Researcher: The target is rice (Oryza) tropinone reductase I: MASSGAGRDERWILAGATALVTGGSKGIGRAIVEELVGFGSTVHTCARSEAELSRCQEELTAKGLAVSFSVCDVSVRTDREELVSRVRELFGGKLNILIFTIW

The starting nanobody, numbered sequentially, is: QVQLAESGGGLVQAGGSLRLSCAASGRTSGLLASGWFRQAPGKERDFVAGIVSSRANTYYADSVKGRFTITRDNYKNTLYLQMDSLKPEDTAVYYCKGMEINPGTRSIYDVWGQGTLVTVSS

Co-folded model of the target and the binder:
């Protein structure tokens, strides 16, 4: 991550934050996940396809980025509710950032 | 806090071009991502194109790939959408979106402009 020059880098506030980003396995959602991890956030993401998540996990691991994943259809309310509950448990009751990607 | 203002919309014939601008003002150092969405009558807002702040990579909806180009001028704090080969199906209100970090609360939230209408006639 780029170091600050003469002023504060406001993005440092994200270090240690916990985040759920839906739809983060590809496209701009994936880029947002990578950005958050790059600032030091702990990130969980989800997608509908287990095969896509496995590919994404391999690619992120090759980049040295640690992200947790689960399968979730965010169009289904009960899936969304279960996802948030599971993620809060995973993060020890702490979920600072929630991004429902419509990108 | 960031404020966003779109401009450049208008009426254009099919096959024509327009360039939309989104001027960002206020505290822009907190933007994580920005992009363009559009809303046709009776439809939800749909993603058009986007940029994540620390990367040069651009992202496009399939329906606009090869016709639209998103760029950002960091000196002017302005996001652009060059729209070429316009089709009647591109008629919509176009919105600029920013994803802003609130450092006081460690939260991220969306900021939207007011929209600019693009009408493409056949």
């Amino acid at each position: 991550m780029a170091s600050s020059g003469a002023g504060r880098d406001e993005r440092w506030i994200l270090a240690g934050a916990t985040a759920l980003v839906t739809g983060g396995s590809k496209g701009i959602g994936r880029a947002i996940v990578e950005e958050l991890v790059g600032f030091g956030s702990t990130v969980h993401t989800c997608a509908r396809s287990e095969a896509e998540l496995s590919r994404c996990q391999e690619e992120l691991t090759a980049k040295g980025l640690a992200v947790s994943f689960s399968v979730c259809d965010v169009s289904v309310r009960t899936d969304r509710e279960e996802l948030v509950s599971r993620v809060r448990e995973l993060f020890g009751g702490k979920l600072n950032i929630l991004i429902f990607t419509i990108w | 806090q960031v404020q966003l203002a779109e401009s450049g919309g208008g009426l254009v014939q099919a096959g024509g071009s327009l360039r939309l601008s989104c001027a960002a003002s206020g505290r822009t150092s907190g933007l994580l991502a920005s992009g363009w969405f559009r809303q046709a009558p009776g439809k939800e807002r749909d993603f058009v194109a986007g940029i994540v702040s620390s990367r040069a990579n651009t992202y496009y909806a399939d329906s606009v790939k090869g016709r639209f180009t998103i760029t950002r001028d960091n000196y002017k704090n302005t996001l652009y959408l060059q729209m070429d080969s316009l089709k009647p199906e591109d008629t919509a209100v176009y919105y600029c979106k920013g994803m802003e970090i609130n450092p006081g609360t460690r939260s991220i939230y969306d900021v939207w402009g007011q929209g600019t209408l693009v009408t493409v006639s056949s």

Modeller: All structures and binding outcomes here are predictions, untested by experiment.

Researcher: Would the G30H/A33T variant be a stronger or a weaker candidate for binding?

Modeller: Neither; it is predicted to be equivalent, so the starting design stays. Binder position 30 still only grazes target E10. Position 33 trades target W103 for I32 as the pose shifts, perhaps an even exchange of hydrophobic contact.

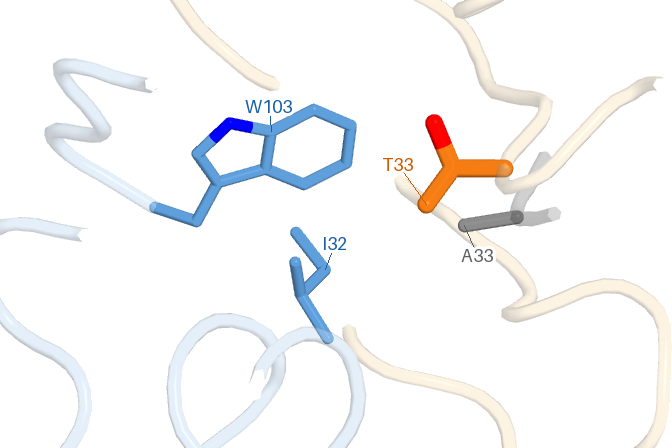
A33T beside target I32 and W103, with the old side chain gray, the new one orange and target residues blue. These views use one predicted model apiece and draw its polar contacts as dashes; some don't hold up in repeat predictions, and the text doesn't count them.

Researcher: What's the verdict on S34I/V52A/R55K?

Modeller: Unfavourable, with weaker predicted binding. In CDR2, V52 rests against the target's helical I28, A31 and E35, whereas alanine reaches only A31. Binder L32 also loses target L36. The other two positions make only marginal contact, so lost packing is the likely cause.

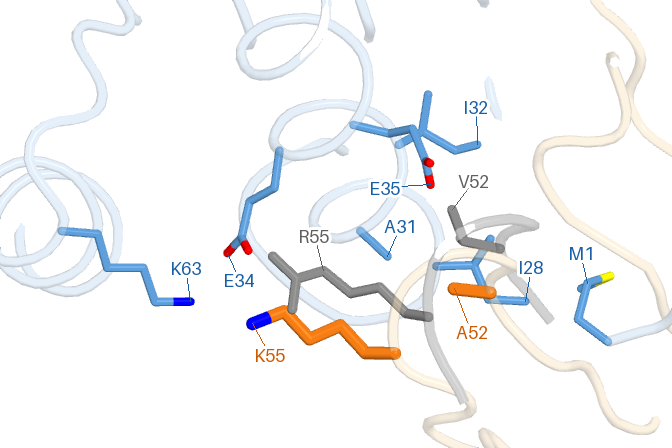
V52A and R55K near target I28, A31, E34 and E35.

Researcher: Any binding penalty from G30D/V52L/Y59F?

Modeller: None predicted, and no bonus either. Binder F59 keeps tyrosine's contacts with target G27, I28 and A31, suggesting the hydroxyl is dispensable. Binder D30 makes no lasting contact, L52 loses target I28 and L32 loses target L36, without evident net cost.

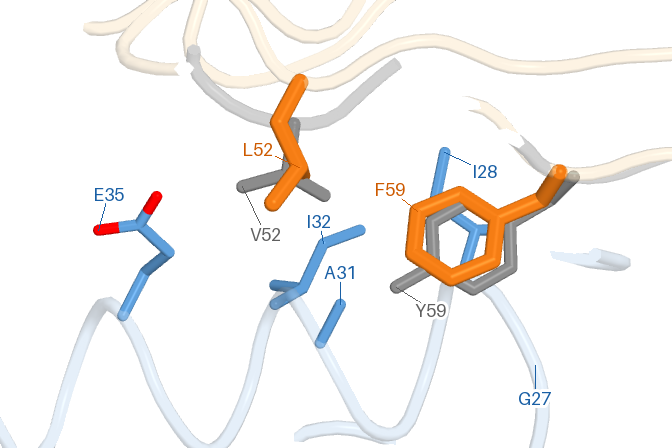
V52L and Y59F near target G27, I28, A31 and E35.

Researcher: Where does R106K/I108V stand relative to the running best?

Modeller: Ahead in predicted binding, so both CDR3 mutations carry forward. Lysine keeps arginine's hydrogen bonds to the target backbone at I13 and A15 and its contact with A17, and adds L14. The smaller valine keeps target I97 but gives up I99. The pose shifts, possibly seating CDR3 better, though neither mutation can be credited alone.

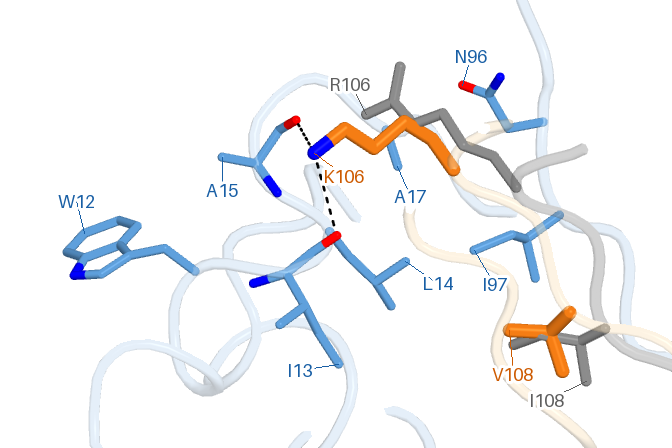
R106K and I108V near target I13, L14, A15, A17 and I97.

Researcher: Is I101T/T105A/S107V likely to harm binding?

Modeller: Yes, the predicted harm is large. In CDR3, I101 lies against target I13, L14 and F39, while the smaller, polar threonine just brushes L14, probably leaving that greasy patch poorly covered. Binder positions 105 and 107 lose their faint contacts, K106 loses its packing, and S54 loses its backbone hydrogen bond to target E35.

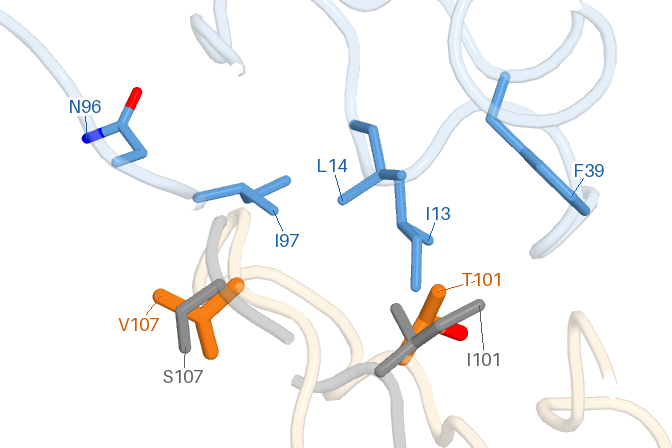
I101T and S107V near target I13, L14, F39 and I97.

Researcher: Would A33S/G35P bind more strongly or more weakly?

Modeller: Far more weakly, the prediction suggests, and no reliable pose emerges. In CDR1, A33 sits against target W103, which G35 skims. Added polarity or proline's backbone constraint might disturb that site.

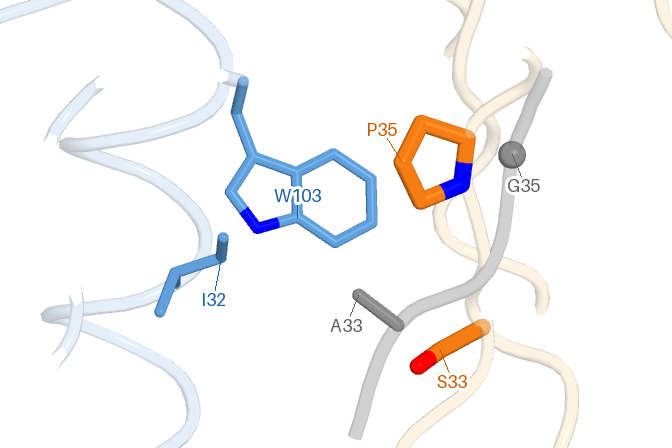
A33S and G35P laid onto the earlier pose, beside target I32 and W103.

Researcher: What's the verdict on R55K/S107T?

Modeller: Neutral; predicted binding is unchanged, and neither mutation is kept. Binder position 55 loses its salt bridge to target E34, T107 stays peripheral, and K106 gains packing against target A15. That bridge appears expendable.

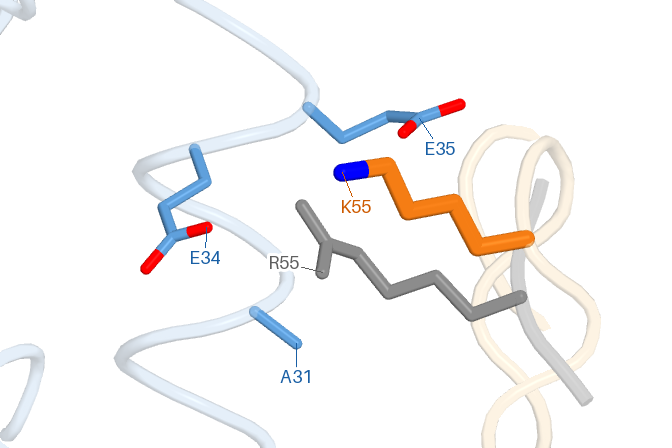
R55K near target A31, E34 and E35.

Researcher: Any penalty from V52G/Y59V/P103G?

Modeller: Yes, a heavy predicted one, with no trustworthy pose. Binder V52 and Y59 cover the target helix around I28 and A31, and binder P103 meets target I13. Shrinking all three plausibly strips away packing, while the glycines may loosen the loops.

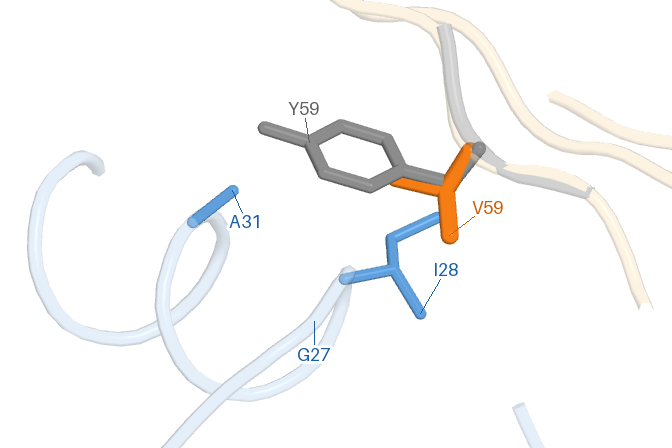
Y59V laid onto the earlier pose, beside target G27, I28 and A31.

Researcher: Where does Y59L/S107D stand against the running best?

Modeller: Far behind in predicted binding, and its placement is uncertain. Leucine removes the flat ring covering target G27, I28 and A31, while aspartate brings charge near target L14 and I97. Either could be responsible.

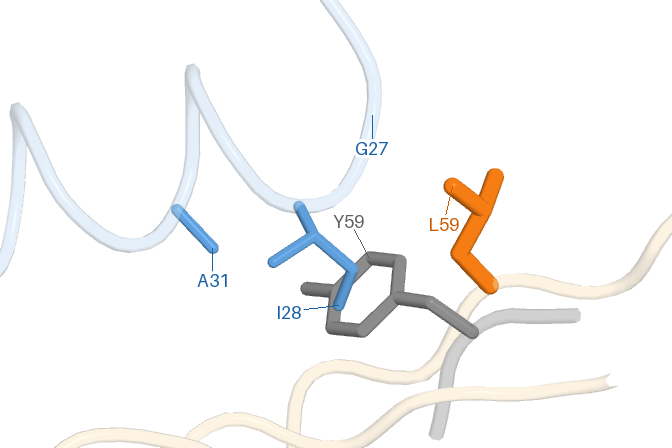
Y59L near target G27, I28 and A31.

Researcher: Is M99I/K106Y likely to be harmful?

Modeller: Yes, binding is expected to weaken. Binder position 99 keeps target W103 but loses target I99. Tyrosine reaches target N96 and I97, yet forfeits lysine's hydrogen bonds to the target backbone. Binder L32 also leaves target L36 and F39, and the new packing apparently cannot compensate.

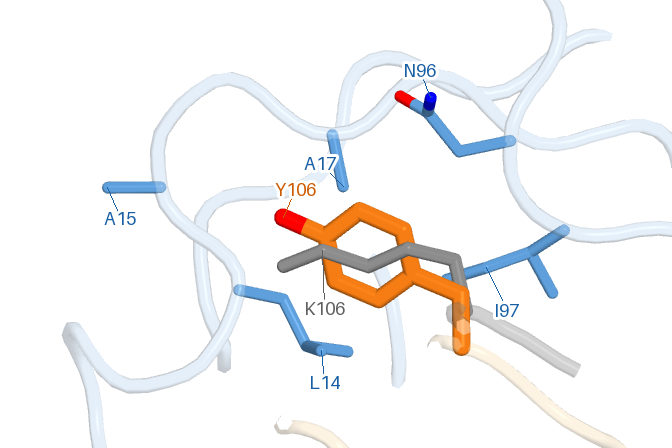
K106Y near target L14, A17, N96 and I97, with the old binder laid onto the new pose.

Researcher: Would K97W/S107M/V108W be a stronger or a weaker candidate?

Modeller: Weaker, as modelled. Binder W108 spreads across target L14, L36 and I97, W97 retains target W103, and M107 finds no stable partner. However, the pose shifts, and binder A33 and M99 both lose target W103. The added bulk may displace these neighbours.

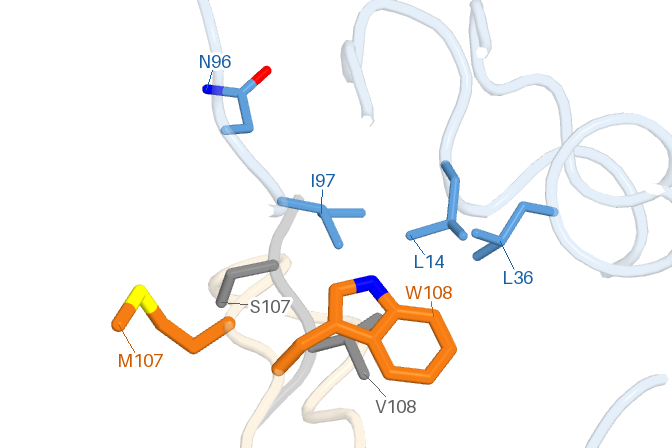
V108W and S107M near target L14, L36, N96 and I97.

Researcher: What's the verdict on V52I/S54R/S107T?

Modeller: Favourable: predicted binding improves, making this the running best. Binder I52 preserves valine's helix contacts, and R54 replaces serine's hydrogen bonds to target E35 with packing and a salt bridge. Binder T107 remains marginal, while K106 adds packing against target A15. Charge pairing is a plausible explanation, though the arginine is not tested alone.

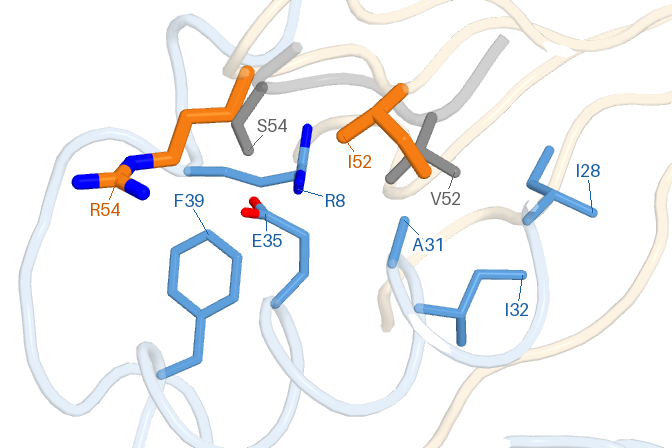
V52I and S54R near target I28, A31 and E35.

Researcher: Any binding penalty from R54D/R55Y/K106E?

Modeller: Yes, a severe one is predicted, without a dependable pose. In the running best, both arginines form salt bridges with target E35, which aspartate would probably repel. Glutamate at binder position 106 also cannot replace lysine as a hydrogen bond donor to target A15's backbone.

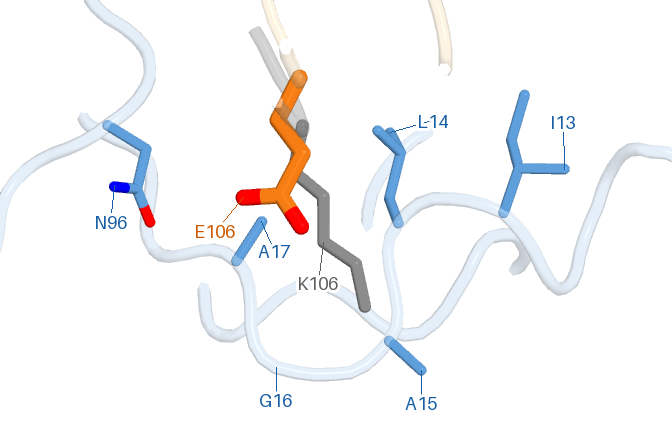
K106E near target I13, L14, A15 and A17.

Researcher: Where does G30V/K97N/I101T stand?

Modeller: Far behind the running best, by prediction. Binder N97 scarcely reaches target W103, where lysine's long chain rests, and binder M99 loses target I99. Yet binder V30 gains target I13 and F39, and T101 meets target I13 and L14, so the contacts don't fully explain the drop.

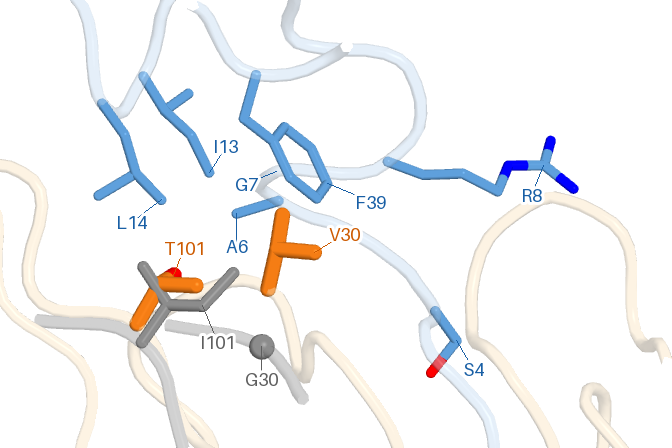
I101T and G30V near target I13, L14 and F39.

Researcher: Is S34M/S53V likely to hurt binding?

Modeller: No, it is predicted to be neutral, and the running best stays. Binder position 34 still only skims target W103, and position 53 has no lasting contact, which may explain the tolerance. Elsewhere, binder M99 gains target I32 while R54 loses packing against target E35.

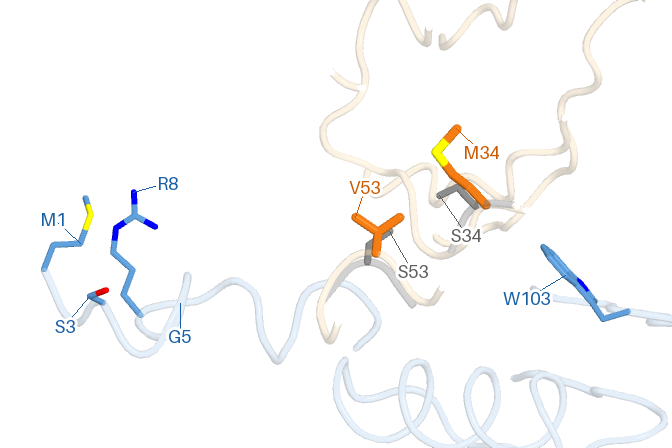
S34M and S53V with target M1, R8 and W103.

Researcher: Would S34Y/G50S/P103L be stronger or weaker?

Modeller: Much weaker in the prediction, with no credible pose. Binder S34 and G50 lightly touch target W103 and I28 respectively, so larger residues might crowd the interface. Replacing the proline that meets target I13 could also reshape CDR3.

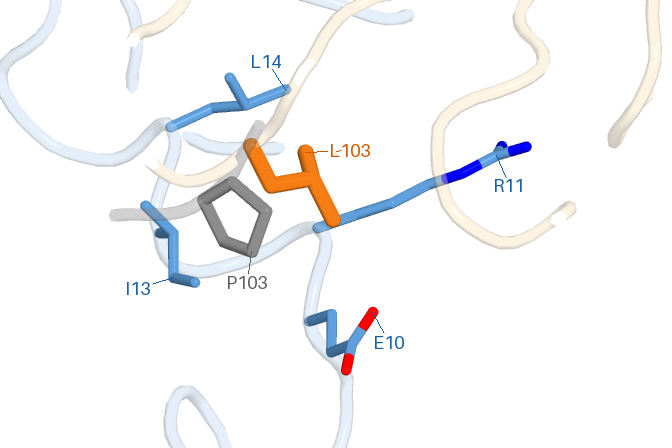
P103L near target E10, R11, I13 and L14.

Researcher: What's the verdict on R54S/M99L?

Modeller: Unfavourable, with weaker computed binding. Serine offers target E35 a hydrogen bond in place of arginine's salt bridge and packing. Leucine keeps target W103 but exchanges target I99 for I32. Both the lost charge and the branched shape may contribute.

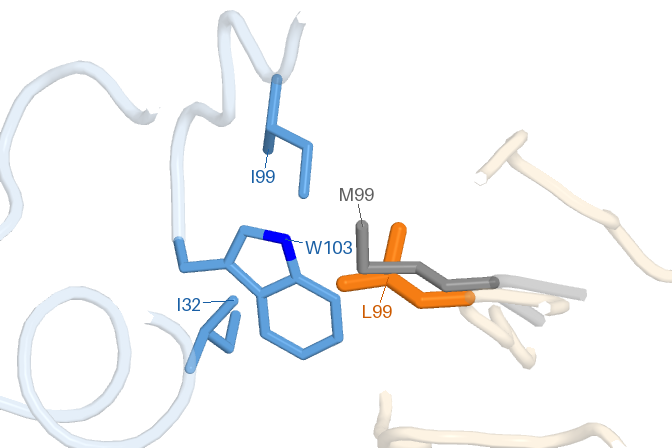
M99L near target I32, I99 and W103.

Researcher: Any penalty from L32I/A33H?

Modeller: Yes, a large predicted penalty. Binder position 32 moves from target E35 and L36 to F39, and histidine meets target I28 instead of W103. Binder K97 and M99 lose that tryptophan too, suggesting these CDR1 changes disrupt the cluster around it.

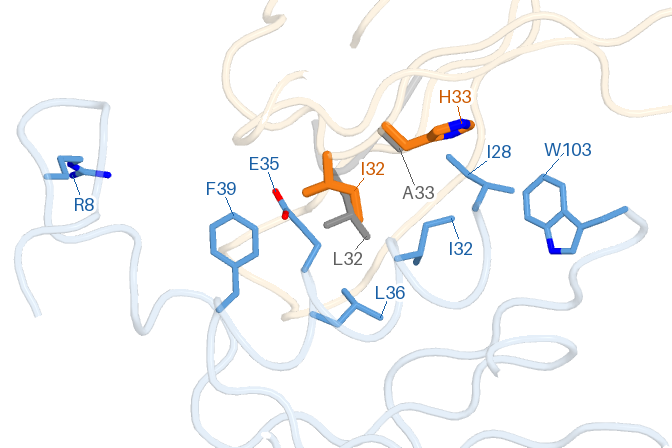
L32I and A33H near target I28, E35, L36, F39 and W103.

Researcher: Where does S29T/K106D stand relative to the running best?

Modeller: Far behind in modelled binding. Binder position 29 has no stable contact either way. Aspartate touches target A17 but loses lysine's packing against target L14 and A15 and its backbone hydrogen bond, making it the likelier cause. Binder A33 also loses target W103.

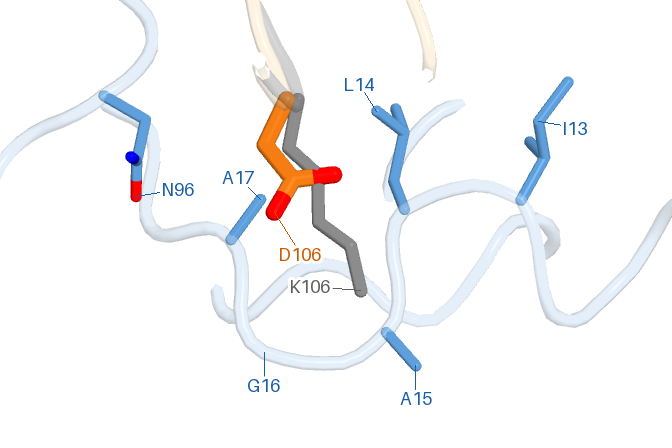
K106D near target L14, A15 and A17.

Researcher: Which design is best overall?

Modeller: The one carrying V52I/S54R/R106K/S107T/I108V. It is predicted to bind far better than the start, with moderate confidence in its interface: QVQLAESGGGLVQAGGSLRLSCAASGRTSGLLASGWFRQAPGKERDFVAGIISRRANTYYADSVKGRFTITRDNYKNTLYLQMDSLKPEDTAVYYCKGMEINPGTKTVYDVWGQGTLVTVSS

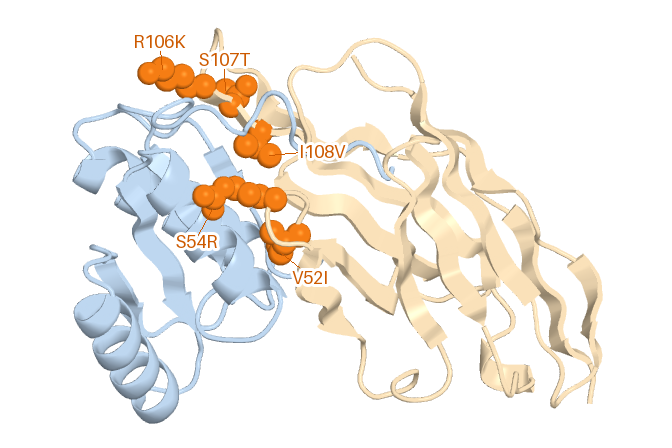
The final complex, with the target pale blue, the binder pale orange and side chains differing from the start as orange spheres.

Researcher: What does this target want from a binder?

Modeller: The mutations come in groups, so these preferences are inferred. Against the target helix bearing I28, A31 and E35, the predictions favour a branched hydrophobic residue at binder position 52, an aromatic ring at 59 and positive charge at 54, with leucine retained at 32. Around target W103, they favour keeping the binder's small A33, long K97 and M99, and framework F37 and F47. In CDR3, they favour lysine at 106 to bond with the target's loop backbone, proline at 103 against target I13, and a compact hydrophobic residue at 108 against target I97.

They disfavour acidic residues at binder positions 54 and 106, shrinking 52, removing the ring at 59, threonine at 101, and added bulk that pulls the binder away from target W103.